The target is a BRCT domain-containing protein from Hirschia, and the sequence shown may be one domain of it. The binder is a minibinder of 91 residues. Every structure and every binding outcome described here comes from computer prediction; none has been measured.

Target sequence: MTYTPDPWLILSKKSDLAADDISQMSSEDAWEAIAQLRDLTNENHDPAVRRLRMCFVGFSPELKEKLGDEAFALGFLVDNGLTKKLDFMVCGPTAPASKIRAAEKFGVEILMEFEFKEFQETGELPIRE

Starting binder sequence: SEDERRLREAITEEDVERVLRIMEENADDVSLAASLVLREVEKMARKVGVSPKLAARSYWRRIRPKVKDADMMLTAMQVMQEVINRIEASQ

The starting design is modelled with two of its helices, 4 and 5, against the target. On helix 4, binder R57 packs against target F114 and E118 and forms salt bridges with E118 and E121. Binder W60 lies on target M112, F114 and E115 and hydrogen-bonds to E115, while binder R61 pairs with E118.

Helix 5 covers a greasier patch. Binder A70, M73 and L74 all meet target I100, with A70 also against R101. Binder M77 packs on target C91, I110 and M112, M80 on M112, and I84 on F114. Binder Q81 packs on F114 and its side chain hydrogen-bonds to that residue's backbone. At the edge, binder E4 on helix 1 sits close to target E118, a like charge.

Each mutant below is compared with the parent, the best design so far. A mutant predicted to be better becomes the next parent; otherwise the parent stays. Try to guess each answer before reading it.

## Mutant 1: E4→D/M77→R

What happens when binder E4, near the like-charged target E118, becomes the shorter acid D, and binder M77, packed on target C91, I110 and M112, becomes R?

Prediction: the mutant is a poorer predicted binder, and the parent stays. The model finds no placement it trusts, so the new contacts cannot be read. A likely reason is that R brings a positive charge into a patch where M77 offered a greasy side chain, though the two edits are not separated.

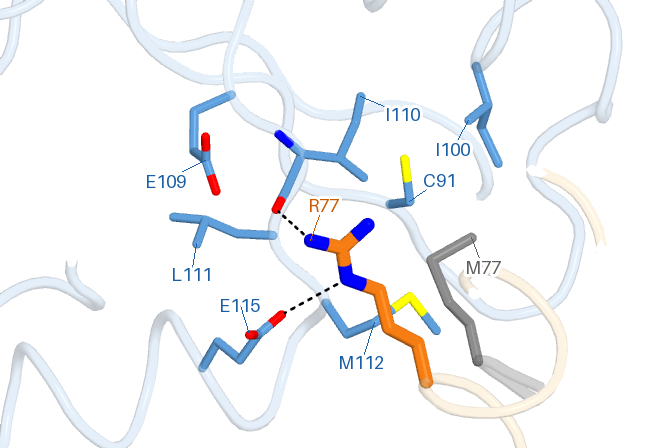
Close-up of M77→R, with the old side chain gray, the new one orange and target residues including C91, I110 and M112 blue. In every panel, a dashed line is a polar contact in that particular model; the text follows the consensus of the predictions, so the two can differ.

## Mutant 2: A70→W/Q81→R

Binder A70 is a small residue against target I100 and R101. Binder Q81 packs on F114 and hydrogen-bonds to its backbone. What if A70 becomes the large aromatic W and Q81 the charged R?

Prediction: this pair is predicted to impair binding by a large margin, so the parent is unchanged. No dependable pose emerges. W may simply be too big for the space that A70 fills, but the edit at Q81 could share the blame.

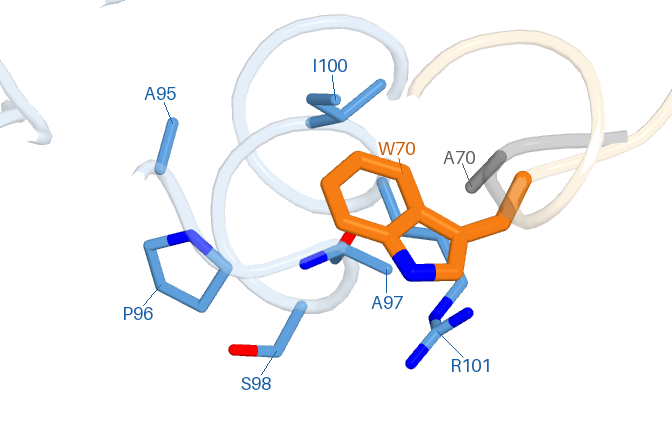
Close-up of A70→W, the mutant laid onto the earlier design's pose, with target A97, I100 and R101 among the residues drawn.

## Mutant 3: Q81→N

Here is a single, conservative edit: binder Q81, with its packing and side-chain hydrogen bond at target F114, becomes N. The amide group is kept on a shorter side chain. Is that enough?

Prediction: predicted affinity decreases, and the parent stays. N81 only grazes target M112 and F114, and the hydrogen bond is gone. Elsewhere, binder W60 loses its packing on F114 and its bond to E115, while A70 gains packing on A97. The shorter reach of N is the probable cause.

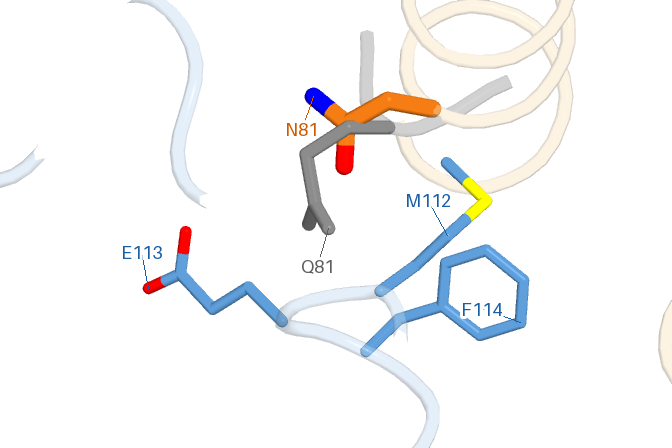
Close-up of Q81→N beside target M112, E113 and F114.

## Mutant 4: K53→Y/L74→A

Binder K53, on helix 4, has only a marginal contact with target E121. Binder L74, on helix 5, packs on I100. How does the design fare when K53 becomes the aromatic Y and L74 is cut back to A?

Prediction: the mutant ranks better and becomes the new parent. Y53 packs on target F114 and E118 and hydrogen-bonds to E118, while A74 makes only slight contact with A95 and I100. Binder A70 gains packing on A97 and Q78 on P93, whereas R61 loses its salt bridge with E118. Y can offer both an aromatic ring and a polar group, which may help here, but the pair does not show which edit matters.

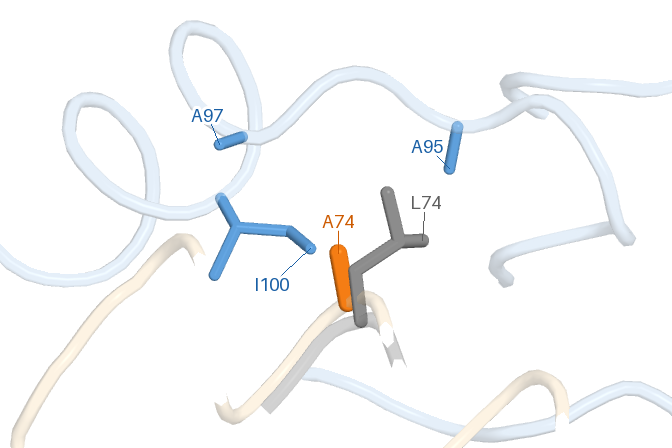
Close-up of L74→A beside target A95, A97 and I100.

## Mutant 5: R64→S/M73→Q/Q81→L

In the parent, binder R64 forms a salt bridge with target E109, and its side chain hydrogen-bonds to the backbone of I110, although R128, a like charge, is near. Binder M73 packs on I100. Binder Q81 packs on M112 and F114 and bonds to the F114 backbone. What follows from S, Q and L at these positions?

Prediction: predicted affinity falls, and the parent stays. The binder shifts in its pose. S64 now hydrogen-bonds to R128, Q73 packs on E104 and I110, and L81 keeps only M112. Y53 loses its contacts with F114 and E118, though R61 regains its salt bridge with E118. Since S has no charge to pair with E109, the loss at 64 may contribute; the trio cannot prove it.

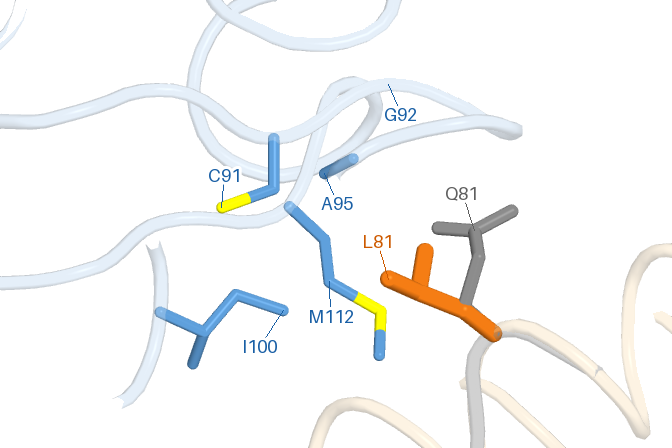
Close-up of Q81→L, with the old binder laid onto the new pose and target C91, I100 and M112 among the residues drawn.

## Mutant 6: Y53→H/Q78→E

Binder Y53 packs on target F114 and E118 and hydrogen-bonds to E118. Binder Q78 packs on P93, and its side chain bonds to the P93 backbone. Can H and E stand in for them?

Prediction: the mutant ranks far worse, leaving the parent in place. H53 has no lasting contact with the target, and E78 just brushes P93. Binder Q81 also loses its packing on M112 and F114, and M77 its packing on I100. The smaller ring of H may not fill the place of Y, but the edit at 78 clouds that reading.

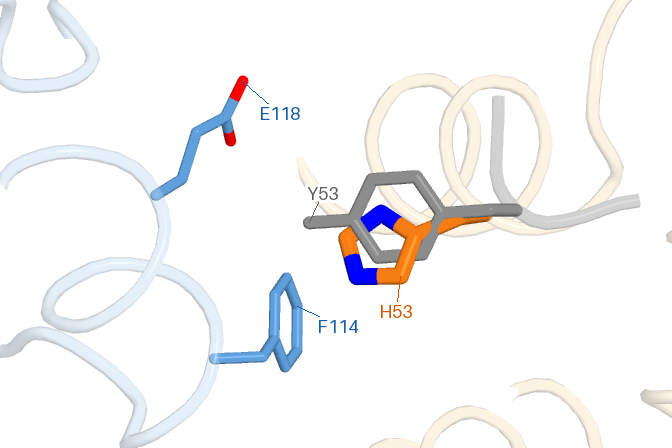
Close-up of Y53→H beside target F114 and E118.

## Mutant 7: R64→A

Now binder R64 is edited alone, to A. In the parent it pairs with target E109 and bonds to the backbone of I110, with like-charged R128 close by. Does the design need this arginine?

Prediction: it is a poorer predicted binder without it, and the parent stays. A64 still packs on R128, but the salt bridge and hydrogen bond are lost. Binder Q81 loses its contacts with F114 as well. The missing charge opposite E109 is the likeliest explanation.

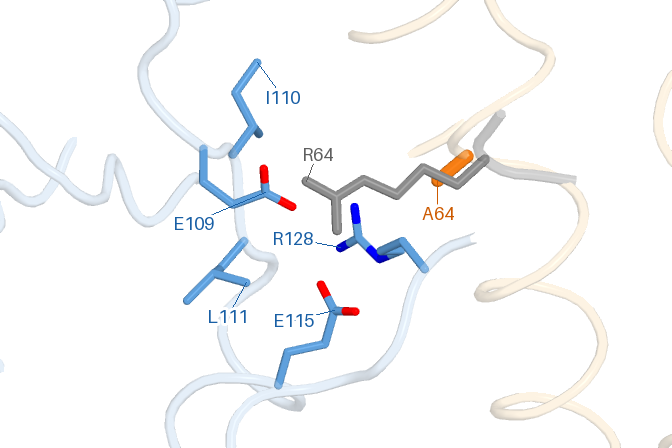
Close-up of R64→A, with target E109, I110 and R128 among the residues drawn.

## Mutant 8: W60→R/R64→L/M73→I

Binder W60 packs on target M112 and F114, R64 holds E109 and the I110 backbone, and M73 packs on I100. What if they become R, L and I?

Prediction: predicted affinity drops steeply, and the parent is kept. The model gives no trustworthy pose, so the contacts made by the new residues stay unknown. Swapping an aromatic for a charge at 60 and a charge for a greasy chain at 64 plausibly reverses what each spot suits, yet no single edit can be blamed.

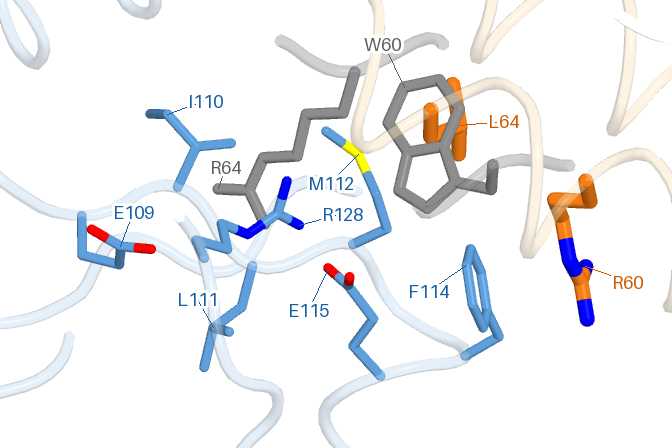
Close-up of W60→R and R64→L, with target E109, M112, F114 and R128 among the residues drawn.

## Mutant 9: R61→E

Binder R61 has only a faint contact with target E118 in the parent. Changing it to E reverses its charge, with both acidic residues and R128 on this side of the target. Which influence prevails?

Prediction: the mutant is a better predicted binder and becomes the new parent. E61 forms a salt bridge with target R128, despite lying close to the like-charged E115. Binder R64 now packs on R128 and gives up its contacts with E109 and I110. The new pairing of opposite charges probably outweighs those costs.

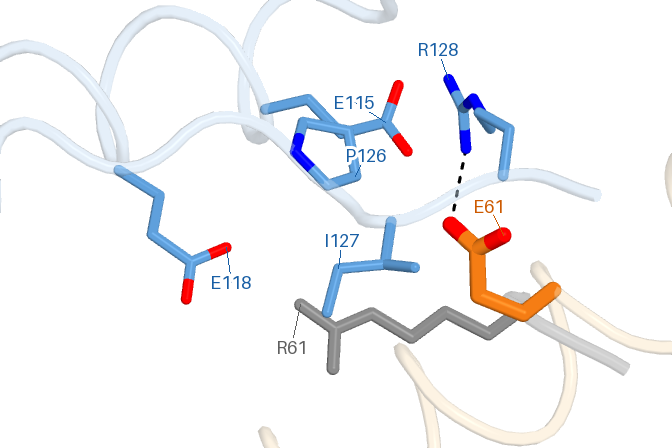
Close-up of R61→E, with target E115, E118 and R128 among the residues drawn.

## Mutant 10: R64→A

The edit of binder R64 to A returns in a changed setting. R64 now packs on target R128, a like charge, and no longer pairs with E109. Is it dispensable this time?

Prediction: the edit is predicted to impair binding severely, so the parent stays. A64 scarcely reaches R128, and neighbouring binder E61 loses its salt bridge with that same residue. The long side chain of R64 may help to keep this corner in order, even beside a like charge.

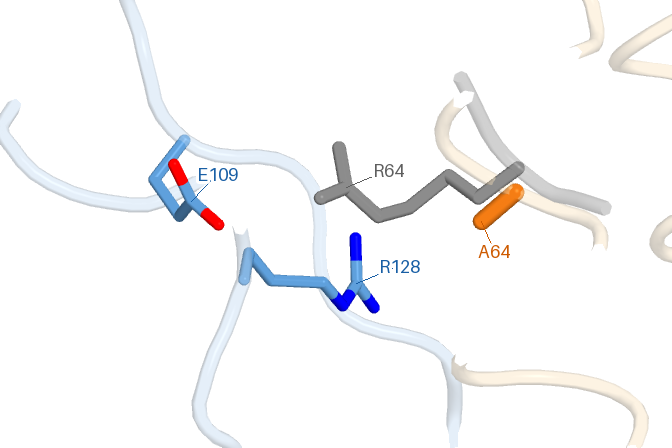
Close-up of R64→A beside target E109 and R128.

## Mutant 11: Q78→F

Binder Q78 uses its side chain to hydrogen-bond to the backbone of target P93. Would the aromatic F, which could pack on the proline, do better?

Prediction: it ranks far worse, and the parent stays. F78 does pack on P93, but it cannot make the hydrogen bond. Binder E61 loses its salt bridge with R128 and A70 its packing on A97, while R64 regains its pairing with E109. Losing the polar group at 78 is a likely part of the cause.

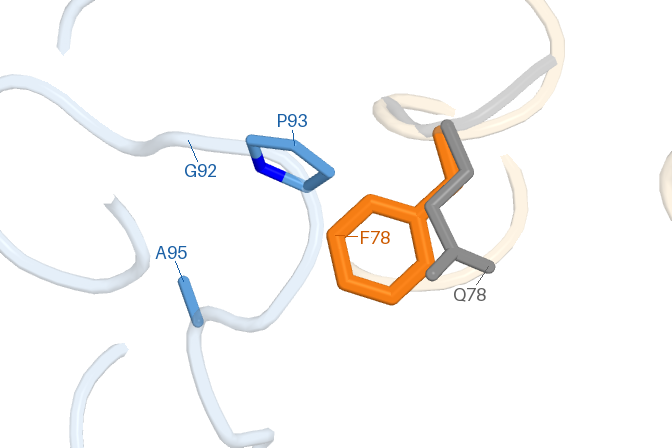
Close-up of Q78→F beside target G92, P93 and A95.

## Mutant 12: D71→L/A74→F/M80→F

Binder D71 packs on target A97 and forms a salt bridge with R101. Binder A74 lightly touches A95 and I100, and M80 packs on M112. What happens with L, F and F?

Prediction: predicted affinity decreases sharply, with the parent retained. There is no reliable pose from which to read new contacts. The added bulk, above all F in place of the small A74, may not fit, but the three edits cannot be told apart.

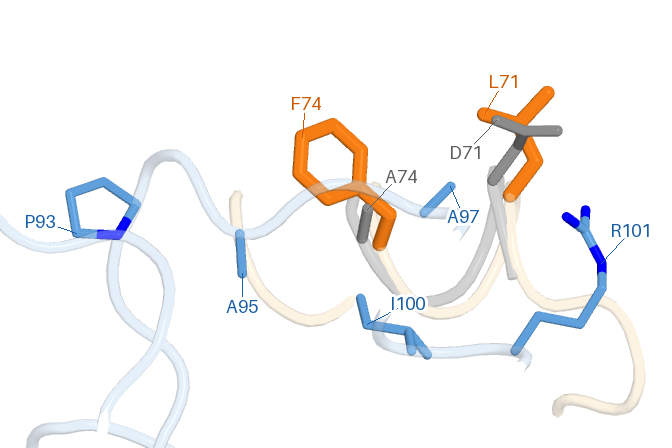
Close-up of D71→L and A74→F, with target A95, A97, I100 and R101 among the residues drawn.

## Mutant 13: A70→D/M77→W/Q81→F

Binder A70 packs on target A97, I100 and R101. Binder M77 packs on C91, I100, I110 and M112, and Q81 packs on F114 and bonds to its backbone. Do D, W and F suit these places?

Prediction: this is a much poorer predicted binder, and the parent holds. Again the model commits to no pose. The rigid bulk of W may be harder to fit than the flexible M77, though the other two edits are equally open to suspicion.

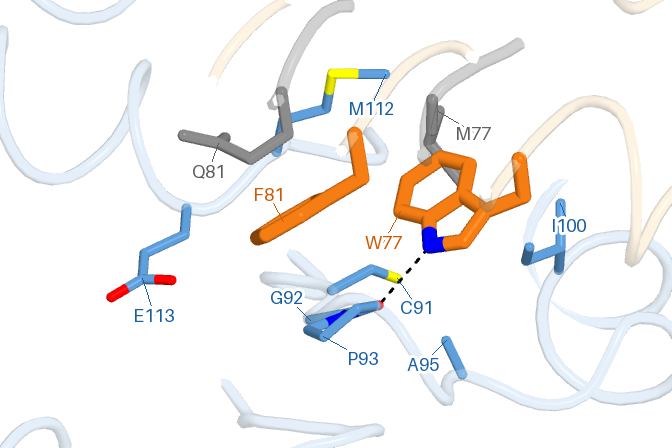
Close-up of M77→W and Q81→F, with target C91, I100, M112 and E113 among the residues drawn.

## Mutant 14: L20→I/D71→Q/Q78→R

Binder L20, on helix 2, has no lasting contact with the target. D71 packs on target A97 and pairs with R101, and Q78 bonds to the P93 backbone. What is the effect of I, Q and R?

Prediction: predicted affinity rises, and this mutant becomes the new parent. I20 remains clear of the target. Q71 keeps the packing on A97 but loses the salt bridge, and R78 retains the hydrogen bond to the P93 backbone. These contacts do not explain the gain, nor show which edit brings it.

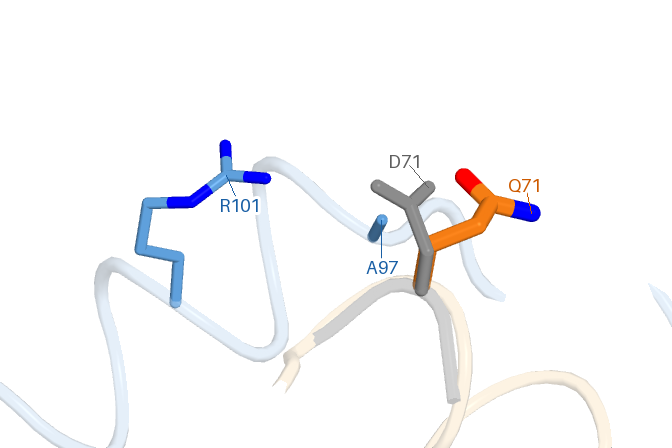
Close-up of D71→Q beside target A97 and R101.

## Mutant 15: W60→F/A74→S

Binder W60 packs on target M112 and F114, and A74 just touches A95 and I100. Can a smaller aromatic at 60 and a small polar residue at 74 serve as well?

Prediction: the mutant ranks far worse, and the parent stays. F60 keeps M112 but loses F114. S74 gains a hydrogen bond to the A95 backbone, yet R78 loses its bond to P93 and M80 its packing on M112. The smaller ring at 60 is a plausible weakness, not an isolated one.

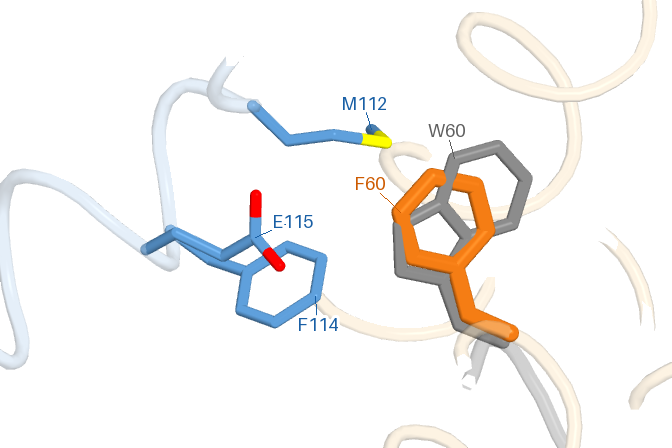
Close-up of W60→F beside target M112, F114 and E115.

## Mutant 16: A70→Q

Binder A70, packed on target A97, I100 and R101, is now edited alone. Q is longer and polar. Does the extra reach pay?

Prediction: no; predicted affinity falls a long way, and the parent stays. Q70 packs on I100 and R101 and even hydrogen-bonds to E104, but contact with A97 is lost, as is binder M77's packing on I100. The larger side chain probably disturbs a close fit.

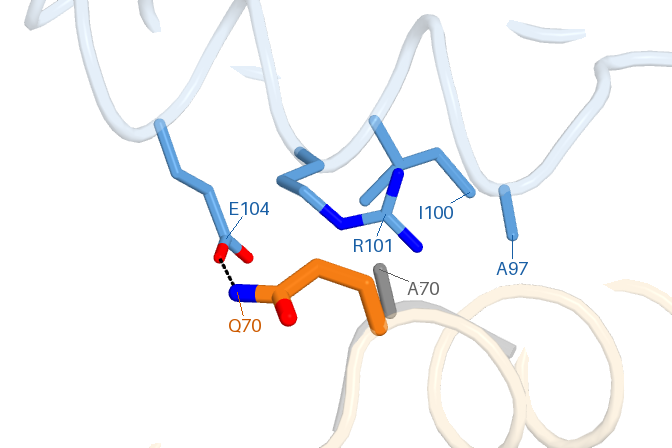
Close-up of A70→Q beside target A97, I100, R101 and E104.

## Mutant 17: R64→Q/M80→F

Binder R64 packs on target R128 despite the like charge, and M80 packs on M112. What if they become the neutral Q and the aromatic F?

Prediction: the pair is predicted to impair binding strongly, and the parent remains. Q64 hydrogen-bonds to R128 and F80 still packs on M112. However, binder E61 loses its salt bridge with R128, and R57 its packing on F114. Q is shorter than R and uncharged, which may matter, but the edit at 80 is not ruled out.

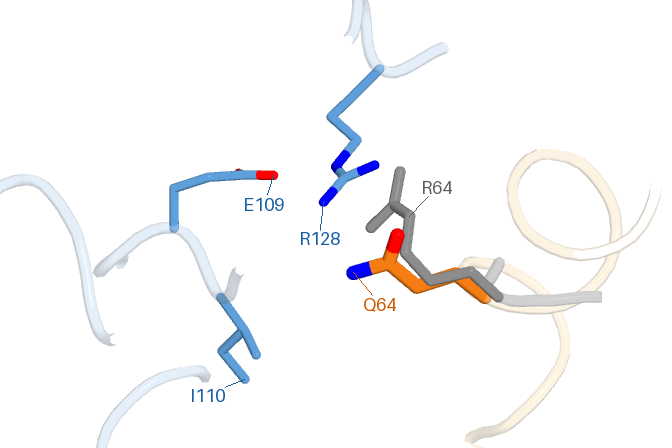
Close-up of R64→Q beside target E109, I110 and R128.

## What this target wants from a binder

The best design overall is mutant 14, which carries K53→Y, L74→A, R61→E, L20→I, D71→Q and Q78→R. It is a far better predicted binder than the starting design.

Final binder sequence: SEDERRLREAITEEDVERVIRIMEENADDVSLAASLVLREVEKMARKVGVSPYLAARSYWERIRPKVKDAQMMATAMRVMQEVINRIEASQ

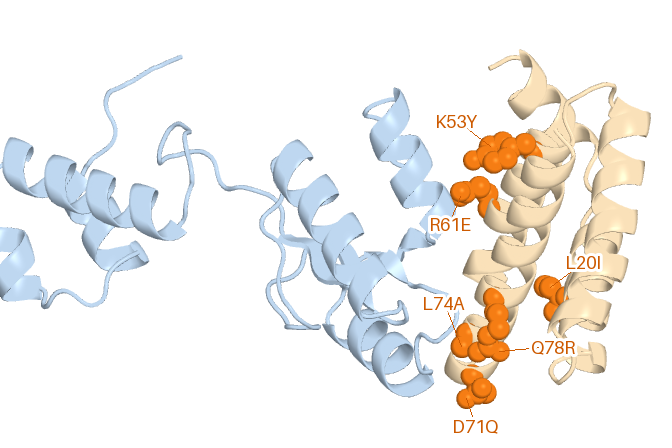
The whole final complex, with the target pale blue, the binder pale orange and the side chains that differ from the start shown as orange spheres.

The predictions favor a greasy core on helix 5, polar contacts around it, and matched charges on helix 4. At binder position 70, keep the small A against target A97, I100 and R101: Q alone is far worse, and W and D fail in combinations. At 77, M suits the patch of C91, I100, I110 and M112; R and W both appear in losing mutants, always with other edits. M73 and M80 also look worth keeping, with the same doubt.

Position 81 wants Q, long enough to pack on F114 and bond to its backbone. N alone is worse, and R, L and F do no better in company. Position 78 wants a polar side chain that can reach the P93 backbone. Q and R both do so, F alone is far worse, and E fails alongside another edit.

On helix 4, E61 is favored for its salt bridge with target R128, the clearest single gain. R64 should stay, since A is worse in both settings tried, even though R64 ends up beside a like charge. Y53 and W60 supply aromatic surface near F114, but their replacements are tested only in company. A small A at 74 and Q at 71 belong to winning combinations, so their own shares are unknown.

What to avoid, then, is bulk at 70, the loss of polar reach at 78 and 81, and trimming R64. One caution remains: a new hydrogen bond, as with Q70, does not guarantee a better predicted binder if it disturbs the packing around it.